# Reading an antibody interface on a Blastomonas DUF1289 protein

The binder covers a mostly helical surface and a neighbouring loop on a DUF1289 domain-containing protein from Blastomonas, where charged side chains lie beside hydrophobic ones. All structures and binding effects here are computed and would need testing in the laboratory.

Target sequence: MRGVKSPCNLTCRIEPDSGYCAGCGRDIAEIVEWPSAPDDRKQQILSALPQRLAAMTDAHPAPVGSPSIPAART

Starting antibody Fv: VH: EVQLVESGGGLVQPGGSLRLSCAASGYTFTDYYMNWVRQAPGKGLEWVGRIDPAYSYTQYSGKFKGRFTISADTSKNTAYLQMNSLRAEDTAVYYCARLDRRYGDRTDVWGQGTLVTVSS VL: DIQMTQSPSSLSASVGDRVTITCRSSQSLYHDLGINLLEWYQQKPGKAPKLLIYKADNLQSGVPSRFSGSGSGTDFTLTISSLQPEDFATYYCFQILKAPLTFGQGTKVEIK

Structure prediction before any mutation:
């Protein structure tokens, strides 16, 4: 069956301090390589996201009502 | 201070092999791709390939596939370029470079380059 | 693979001149993030390259404001508004949208 789903939540904004997308946790290089990446590479990228998202929340607490994005969700 | 230091260049005969090293310091090695870029004397820059050290995930210019292998040792913060079946046209200065654009906390970082001469 | 073609291959100019270098890619470098994945580098003899411009039009920290980048899609321009003695170098465009990553062939800027 085709394809590891993109973790994009429709609005990706790269955080200036970390270089990660505040919504999905990927950096620019990961985002741009994603369409041509094989599935096992996509899984490697996904496995890195939870720690990055957690670190961004601790360092830059989200405004009230901002959603967080769990790793490896469809 | 972020630093990259290449080593392992030298003179080698055609058909020979050579391994270049790129020792990295001053940053979290596994957070960034490491790139190899070469420049033949009097010529332009040419991307050889890169590695994501966290997963040993590599990509290469098709020109070098099968002859050059990129690897990394995360315990030593060092990337390697293994060059086999060397040809005269592989004569170049080889740079390692952190070129990935996370733009939040980074700039490009290049090593000083190491010269590889392939001569019969 | 994405080919990158610079123009001119070389030029001669005087201090104070406005210098313009173009770069064309065989495929669009525009990404849905609203950015163009194109960079400009400066290289002096015997030295490693130095980043000047990223995302086509963003000036890297520490680079003089006389440098600017413009363009989108397949056509890009590096401009030096008033050439200084330290700007005599070779300039490269570089695409980071798709592996294999590729440089333009370079533009050598020489003193007239």
């Amino acid at each position: 069956m085709r394809g590891v789903k993109s973790p994009c939540n429709l609005t990706c904004r790269i955080e200036p301090d970390s270089g990660y997308c505040a919504g999905c946790g990927r950096d620019i290089a990961e985002i741009v390589e994603w369409p041509s990446a094989p599935d096992d590479r996509k899984q490697q990228i996904l496995s890195a996201l939870p720690q990055r998202l957690a670190a961004m929340t601790d360092a830059h607490p989200a405004p009230v009502g901002s959603p967080s994005i769990p790793a490896a969700r469809t | 201070e972020v630093q990259l230091v290449e080593s392992g260049g030298g003179l080698v005969q055609p058909g020979g092999s050579l391994r270049l090293s790129c020792a990295a310091s001053g940053y979290t090695f596994t957070d960034y791709y490491m790139n190899w870029v070469r420049q033949a004397p009097g010529k332009g820059l040419e991307w050889v390939g890169r590695i994501d050290p966290a997963y040993s995930y590599t990509q290469y210019s098709g020109k070098f596939k099968g002859r050059f292998t990129i690897s990394a040792d995360t315990s030593k913060n060092t990337a390697y370029l293994q060059m086999n079946s060397l040809r005269a046209e592989d004569t170049a200065v080889y740079y390692c470079a952190r070129l990935d654009r996370r733009y939040g906390d980074r700039t490009d970082v290049w090593g000083q380059g190491t010269l590889v001469t392939v001569s019969s | 693979d994405i080919q990158m073609t610079q123009s001119p291959s070389s030029l001669s100019a005087s201090v104070g001149d406005r210098v313009t270098i173009t770069c064309r890619s065989s495929q669009s470098l525009y990404h849905d993030l609203g950015i163009n994945l194109l960079e400009w580098y400066q290289q002096k003899p015997g030295k490693a390259p130095k980043l000047l411009i990223y995302k086509a039009d963003n000036l890297q920290s520490g680079v003089p404001s006389r440098f600017s980048g413009s363009g989108s899609g397949t056509d890009f321009t590096l401009t030096i508004s008033s050439l200084q003695p330290e700007d005599f170098a070779t300039y490269y465009c570089f695409q980071i949208l798709k592996a294999p990553l590729t440089f333009g062939q370079g533009t050598k800027v020489e003193i007239k």

Numbering is sequential along each chain. Binder residues are marked VH or VL. Each design is compared with the working design, the best one so far.

## Design 1

What does VH A54→E do in CDR-H2?

Result: Predicted binding is about the same, and the starting design stays. Neither alanine nor glutamate holds a steady target contact, although the pose shifts and VH Y103 comes to rest against target G19.

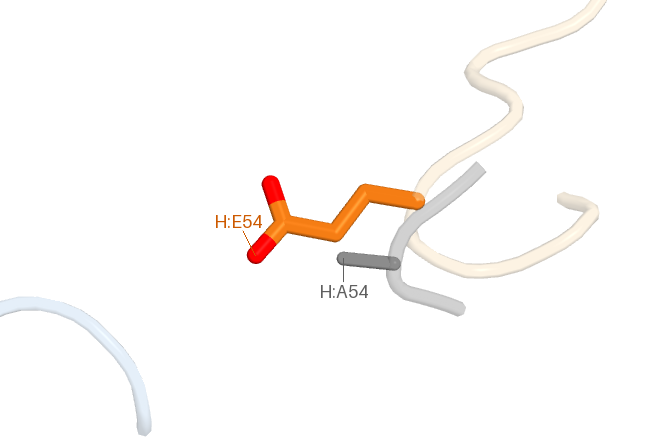
VH A54→E has no target residue near enough to draw; close-ups show old side chains in gray, new ones in orange and target residues in blue. In every panel, a dashed line is a polar contact in that particular model; the discussion ignores those that don't recur across predictions.

## Design 2

How does VH D52→Y fare in the same loop?

Result: It is predicted to weaken binding greatly and is dropped. The aspartate lies against target R41 and forms a salt bridge with it. The variant cannot be placed reliably, but lost charge and added bulk are plausible causes.

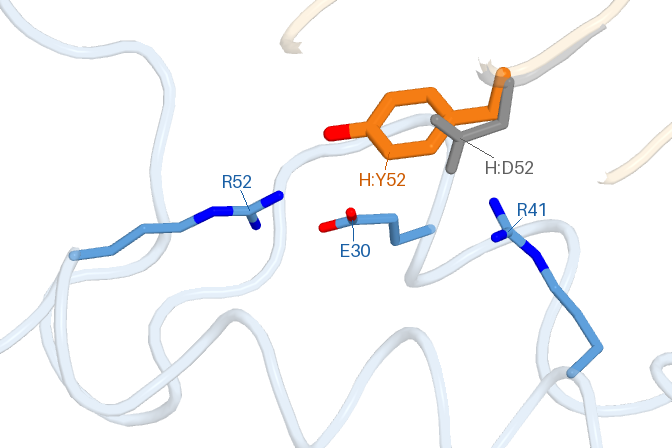
VH D52→Y, overlaid on the earlier pose, with target E30, R41 and R52.

## Design 3

What follows from VH Y55→M, also in CDR-H2?

Result: Predicted binding is stronger, and this becomes the working design. Tyrosine packs against target Q44 and hydrogen-bonds to its backbone and to S47. Methionine gives up the S47 bond, bonds to Q44 through its own backbone and touches both Q44 and I45. A flexible, nonpolar side chain may fit this helix face better.

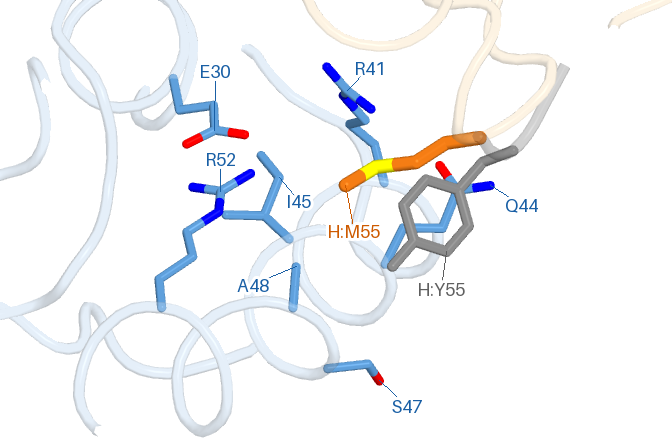
VH Y55→M with target Q44, I45 and S47.

## Design 4

What is the effect of VH D105→Y in CDR-H3?

Result: The edit is predicted to strengthen binding and is carried forward. Aspartate has no lasting contact, whereas tyrosine covers target I28, A29 and V32, probably burying this hydrophobic patch. VH Y103 leaves I28 and hydrogen-bonds to the backbone of target D17 and S18, while VH M55 loses touch with I45.

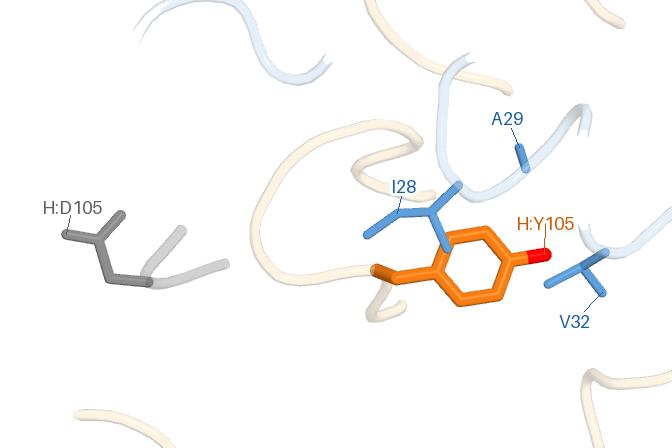
VH D105→Y with target I28, A29 and V32, the old binder overlaid on the new pose.

## Design 5

How does VH Y103→H compare in CDR-H3?

Result: Predicted binding hardly changes, so the edit is set aside. Histidine stays against target G19 and trades the backbone hydrogen bonds with D17 and S18 for a bond to the backbone of P16. VH R102 loses its bond to target S18. Either ring seems able to pair with this loop.

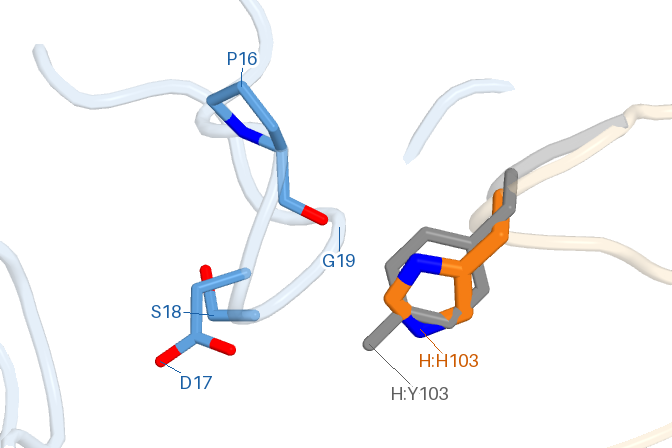
VH Y103→H with target P16, D17, S18 and G19.

## Design 6

What happens with VL D57→S in CDR-L2?

Result: Binding is predicted to stay level, and the working design stands. Neither side chain engages the target steadily, so the charge here appears to matter little.

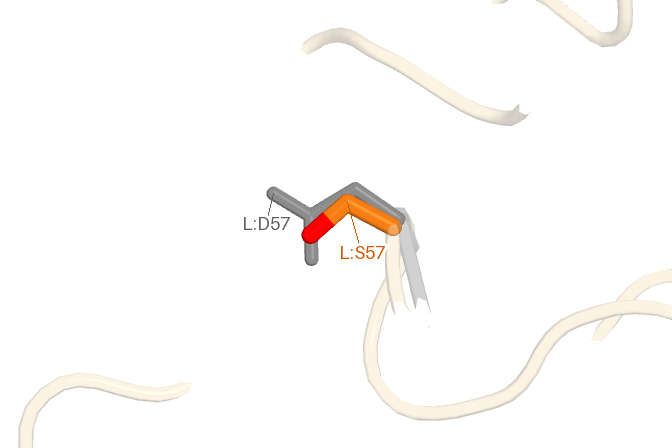
VL D57→S, with no target residue close enough to show.

## Design 7

What comes of VH A54→E/Y103→H together with VL I35→F/L37→A?

Result: Predicted binding is stronger, and all four edits enter the working design. VH E54 now forms a salt bridge with target R52, despite sitting near the like-charged E30. VH H103 bonds to the backbone of target P16 and D17, and VH R102 gains a salt bridge with target D27.

In CDR-L1, VL I35 only grazes target I28, whereas phenylalanine packs against I28 and V32. VL A37 gives up the leucine's contact with V32. Fuller coverage of the hydrophobic patch may help, but although each VH edit was neutral alone in earlier designs, no single edit can be credited.

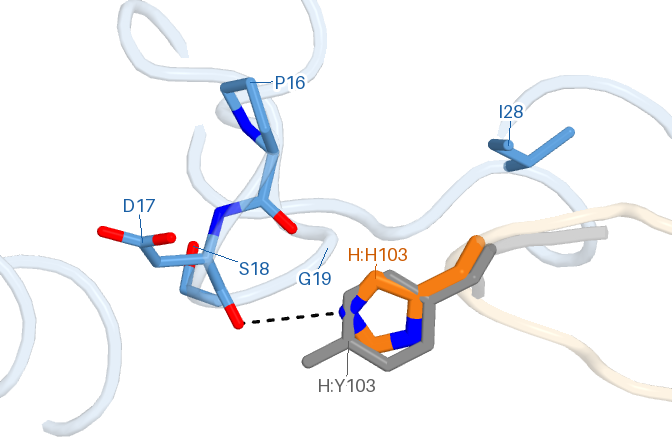
VH Y103→H, one of this design's edits, with target P16, D17, S18, G19 and I28.

## Design 8

What does VH Y105→D do in this setting?

Result: Predicted binding is much weaker, so tyrosine stays. Aspartate touches target I28 but lets go of A29 and V32. Together with design 4, this suggests that the patch favors a broad ring over a short, charged side chain.

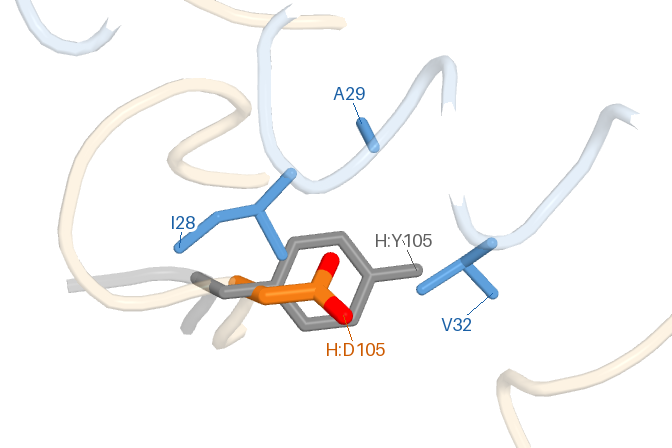
VH Y105→D with target I28, A29 and V32.

## Design 9

How does VH Y33→D/R102→Y/Y105→P fare with VL L97→I?

Result: The set is predicted to weaken binding sharply and is discarded. In the working design, VH Y33 hydrogen-bonds to target E33 and R41, VH R102 pairs with D27, and VH Y105 covers the hydrophobic patch. VL L97 merely brushes target V32. No dependable pose emerges for the variant, so the loss cannot be traced to one edit.

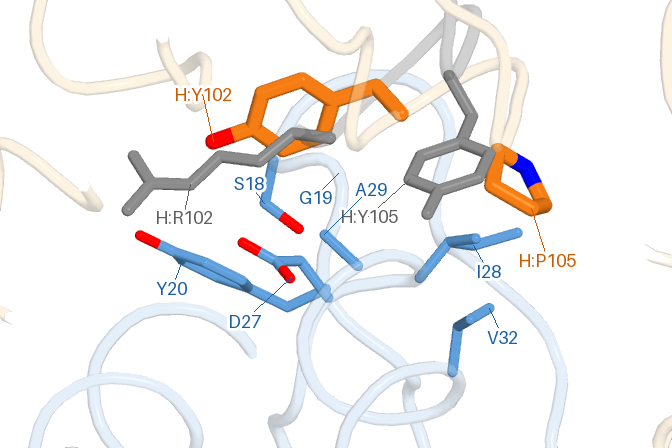
VH R102→Y/Y105→P with target G19, Y20, D27, I28, A29 and V32.

## Design 10

What about VH R102→Q/H103→M/Y105→E with VL L33→I?

Result: Predicted binding is far weaker, and none of the edits is kept. VH Q102 retains target G19 but loses Y20 and D27. VH M103 lacks histidine's bonds to the loop backbone, and VH E105 touches only V32 of the patch. VL I33 still meets target I31. The combined CDR-H3 losses probably outweigh gains such as a salt bridge from VH E54 to target R73.

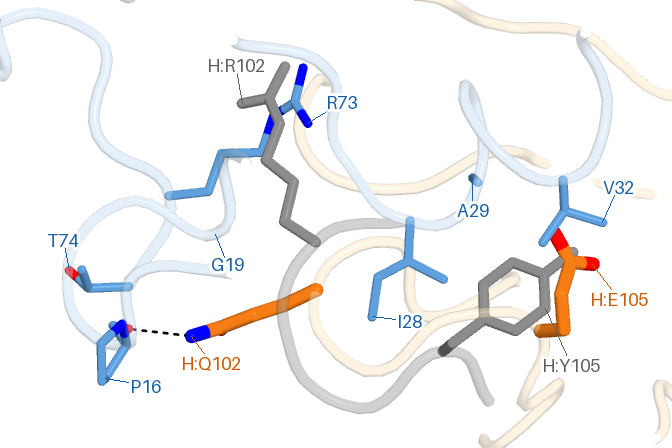
VH R102→Q/Y105→E with target G19, I28, A29 and V32.

## Design 11

What is the effect of VH D52→E?

Result: Predicted binding is essentially unchanged, and aspartate stays. Glutamate preserves the packing and salt bridge with target R41. VH E54 loses its bridge to target R52 and VH R102 its hydrogen bond to Y20, but both CDR-H2 acids move clear of target E30, which may compensate.

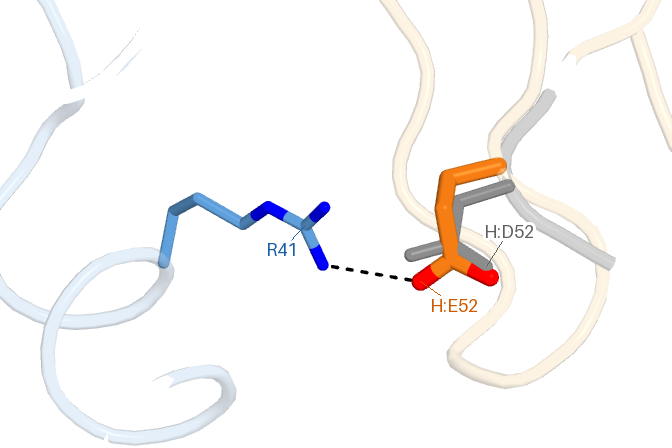
VH D52→E with target R41.

## Design 12

What follows from VH M34→I/Y57→F with VL H31→D/L33→A?

Result: Binding is predicted to be about the same, so the set is not adopted. VH position 34 has no steady contact either way. VH F57 keeps target R41 and adds P38, suggesting that the tyrosine hydroxyl is dispensable. VL D31 holds target V32 but loses I31, which VL A33 still touches. Small gains and losses could be cancelling.

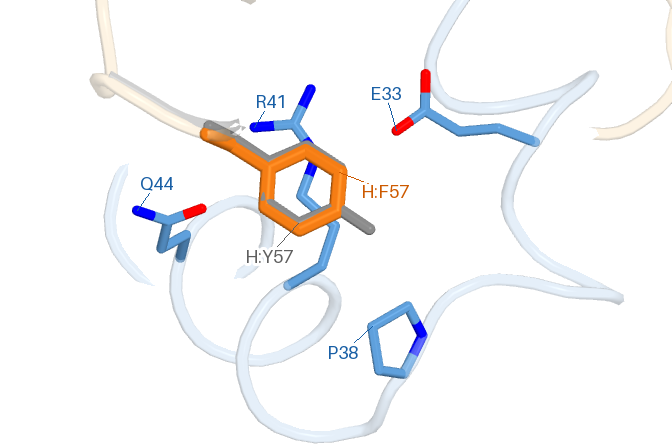
VH Y57→F, one of this design's edits, with target P38 and R41.

## Design 13

How does VH R102→Y fare on its own?

Result: It is predicted to weaken binding, and arginine is retained. Tyrosine packs against the same target residues, G19, Y20 and D27, but loses the hydrogen bond to Y20 and the salt bridge to D27. Those polar links appear to be worth more than relief from the like charge of target R52.

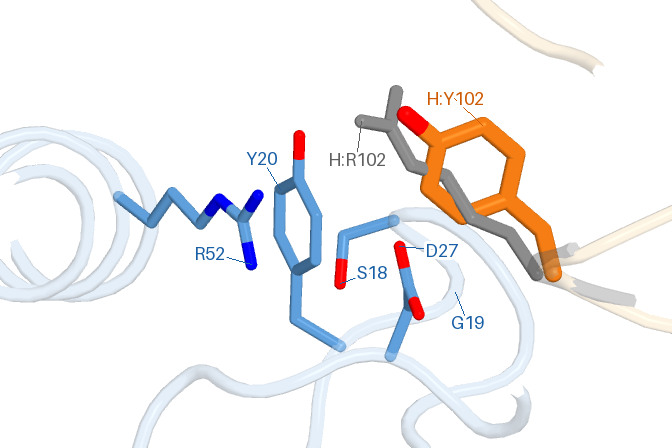
VH R102→Y with target G19, Y20, D27 and R52.

## Design 14

What does VH D52→W do?

Result: Predicted binding is much weaker, and the edit is rejected. Tryptophan cannot form aspartate's salt bridge with target R41, and the variant's position on the target is uncertain. Both aromatic replacements here fare poorly while glutamate is tolerated, which points to a need for negative charge, modest size or both.

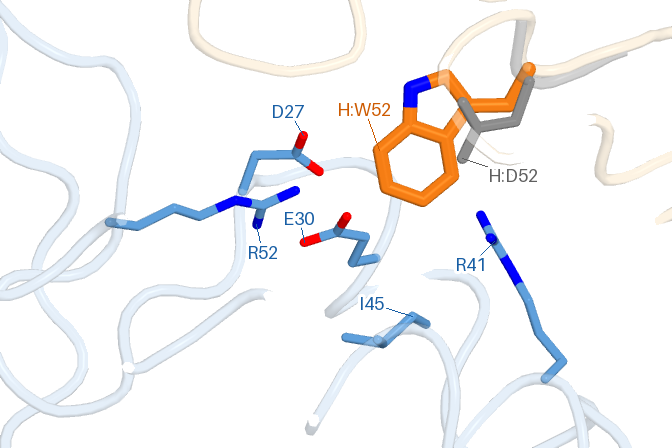
VH D52→W, overlaid on the earlier pose, with target E30, R41 and R52.

## Design 15

What comes of VH Y33→I/R101→K/R102→Y with VL F35→D?

Result: These edits are predicted to weaken binding greatly, and the working design stands. VH I33 lacks tyrosine's hydrogen bonds to target E33 and R41. VH K101 keeps arginine's salt bridge to D27 but not to E30. VH Y102 gains a bond to target R73 but has no bridge to D27. VL D35 leaves the hydrophobic patch, and VH D52 parts from target R41. Several of these losses probably contribute.

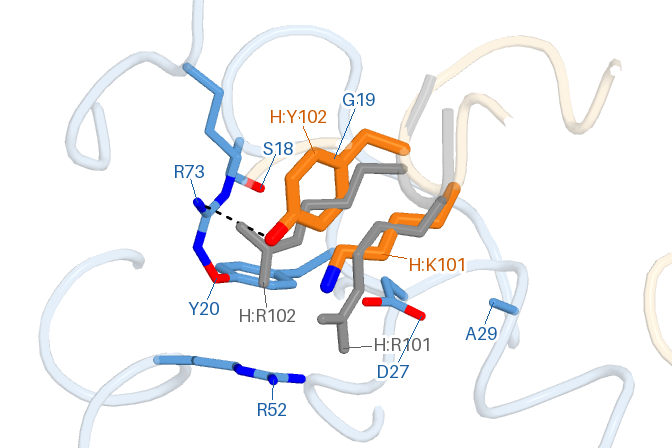
VH R101→K/R102→Y with target G19, Y20, D27, A29 and R73.

## What the predictions favor

Design 7 is the best overall, carrying VH A54→E/Y55→M/Y103→H/D105→Y and VL I35→F/L37→A. Its predicted binding is much stronger than the starting design's, with moderate confidence in the modelled interface.

Final sequences: VH: EVQLVESGGGLVQPGGSLRLSCAASGYTFTDYYMNWVRQAPGKGLEWVGRIDPEMSYTQYSGKFKGRFTISADTSKNTAYLQMNSLRAEDTAVYYCARLDRRHGYRTDVWGQGTLVTVSS VL: DIQMTQSPSSLSASVGDRVTITCRSSQSLYHDLGFNALEWYQQKPGKAPKLLIYKADNLQSGVPSRFSGSGSGTDFTLTISSLQPEDFATYYCFQILKAPLTFGQGTKVEIK

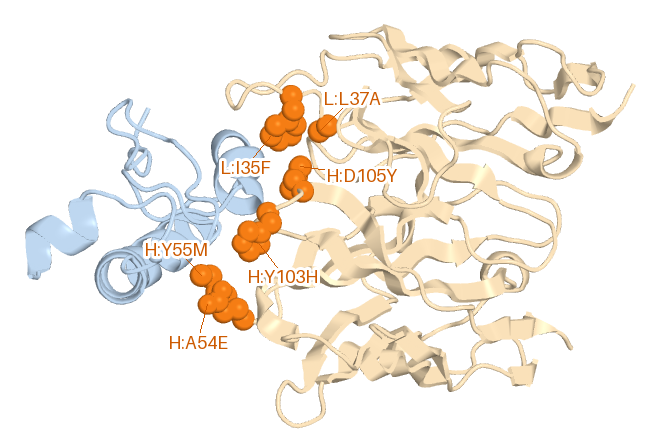
The final complex, with the target in pale blue, the binder in pale orange and side chains that differ from the start as orange spheres.

The predictions favor aromatic cover for target I28, A29 and V32, most clearly from VH Y105, with VL F35 alongside. They favor an acid at VH 52 facing target R41, arginine at VH 102 facing Y20 and D27, and methionine over tyrosine at VH 55 beside Q44 and I45. At VH 103, histidine or tyrosine can bond to the target's loop backbone.

VH Y33 and R101 also make polar contacts that look worth preserving, though they are only ever edited in groups. The changes to avoid are bulky aromatics at VH 52, acids at VH 105 and loss of the positive charge at VH 102.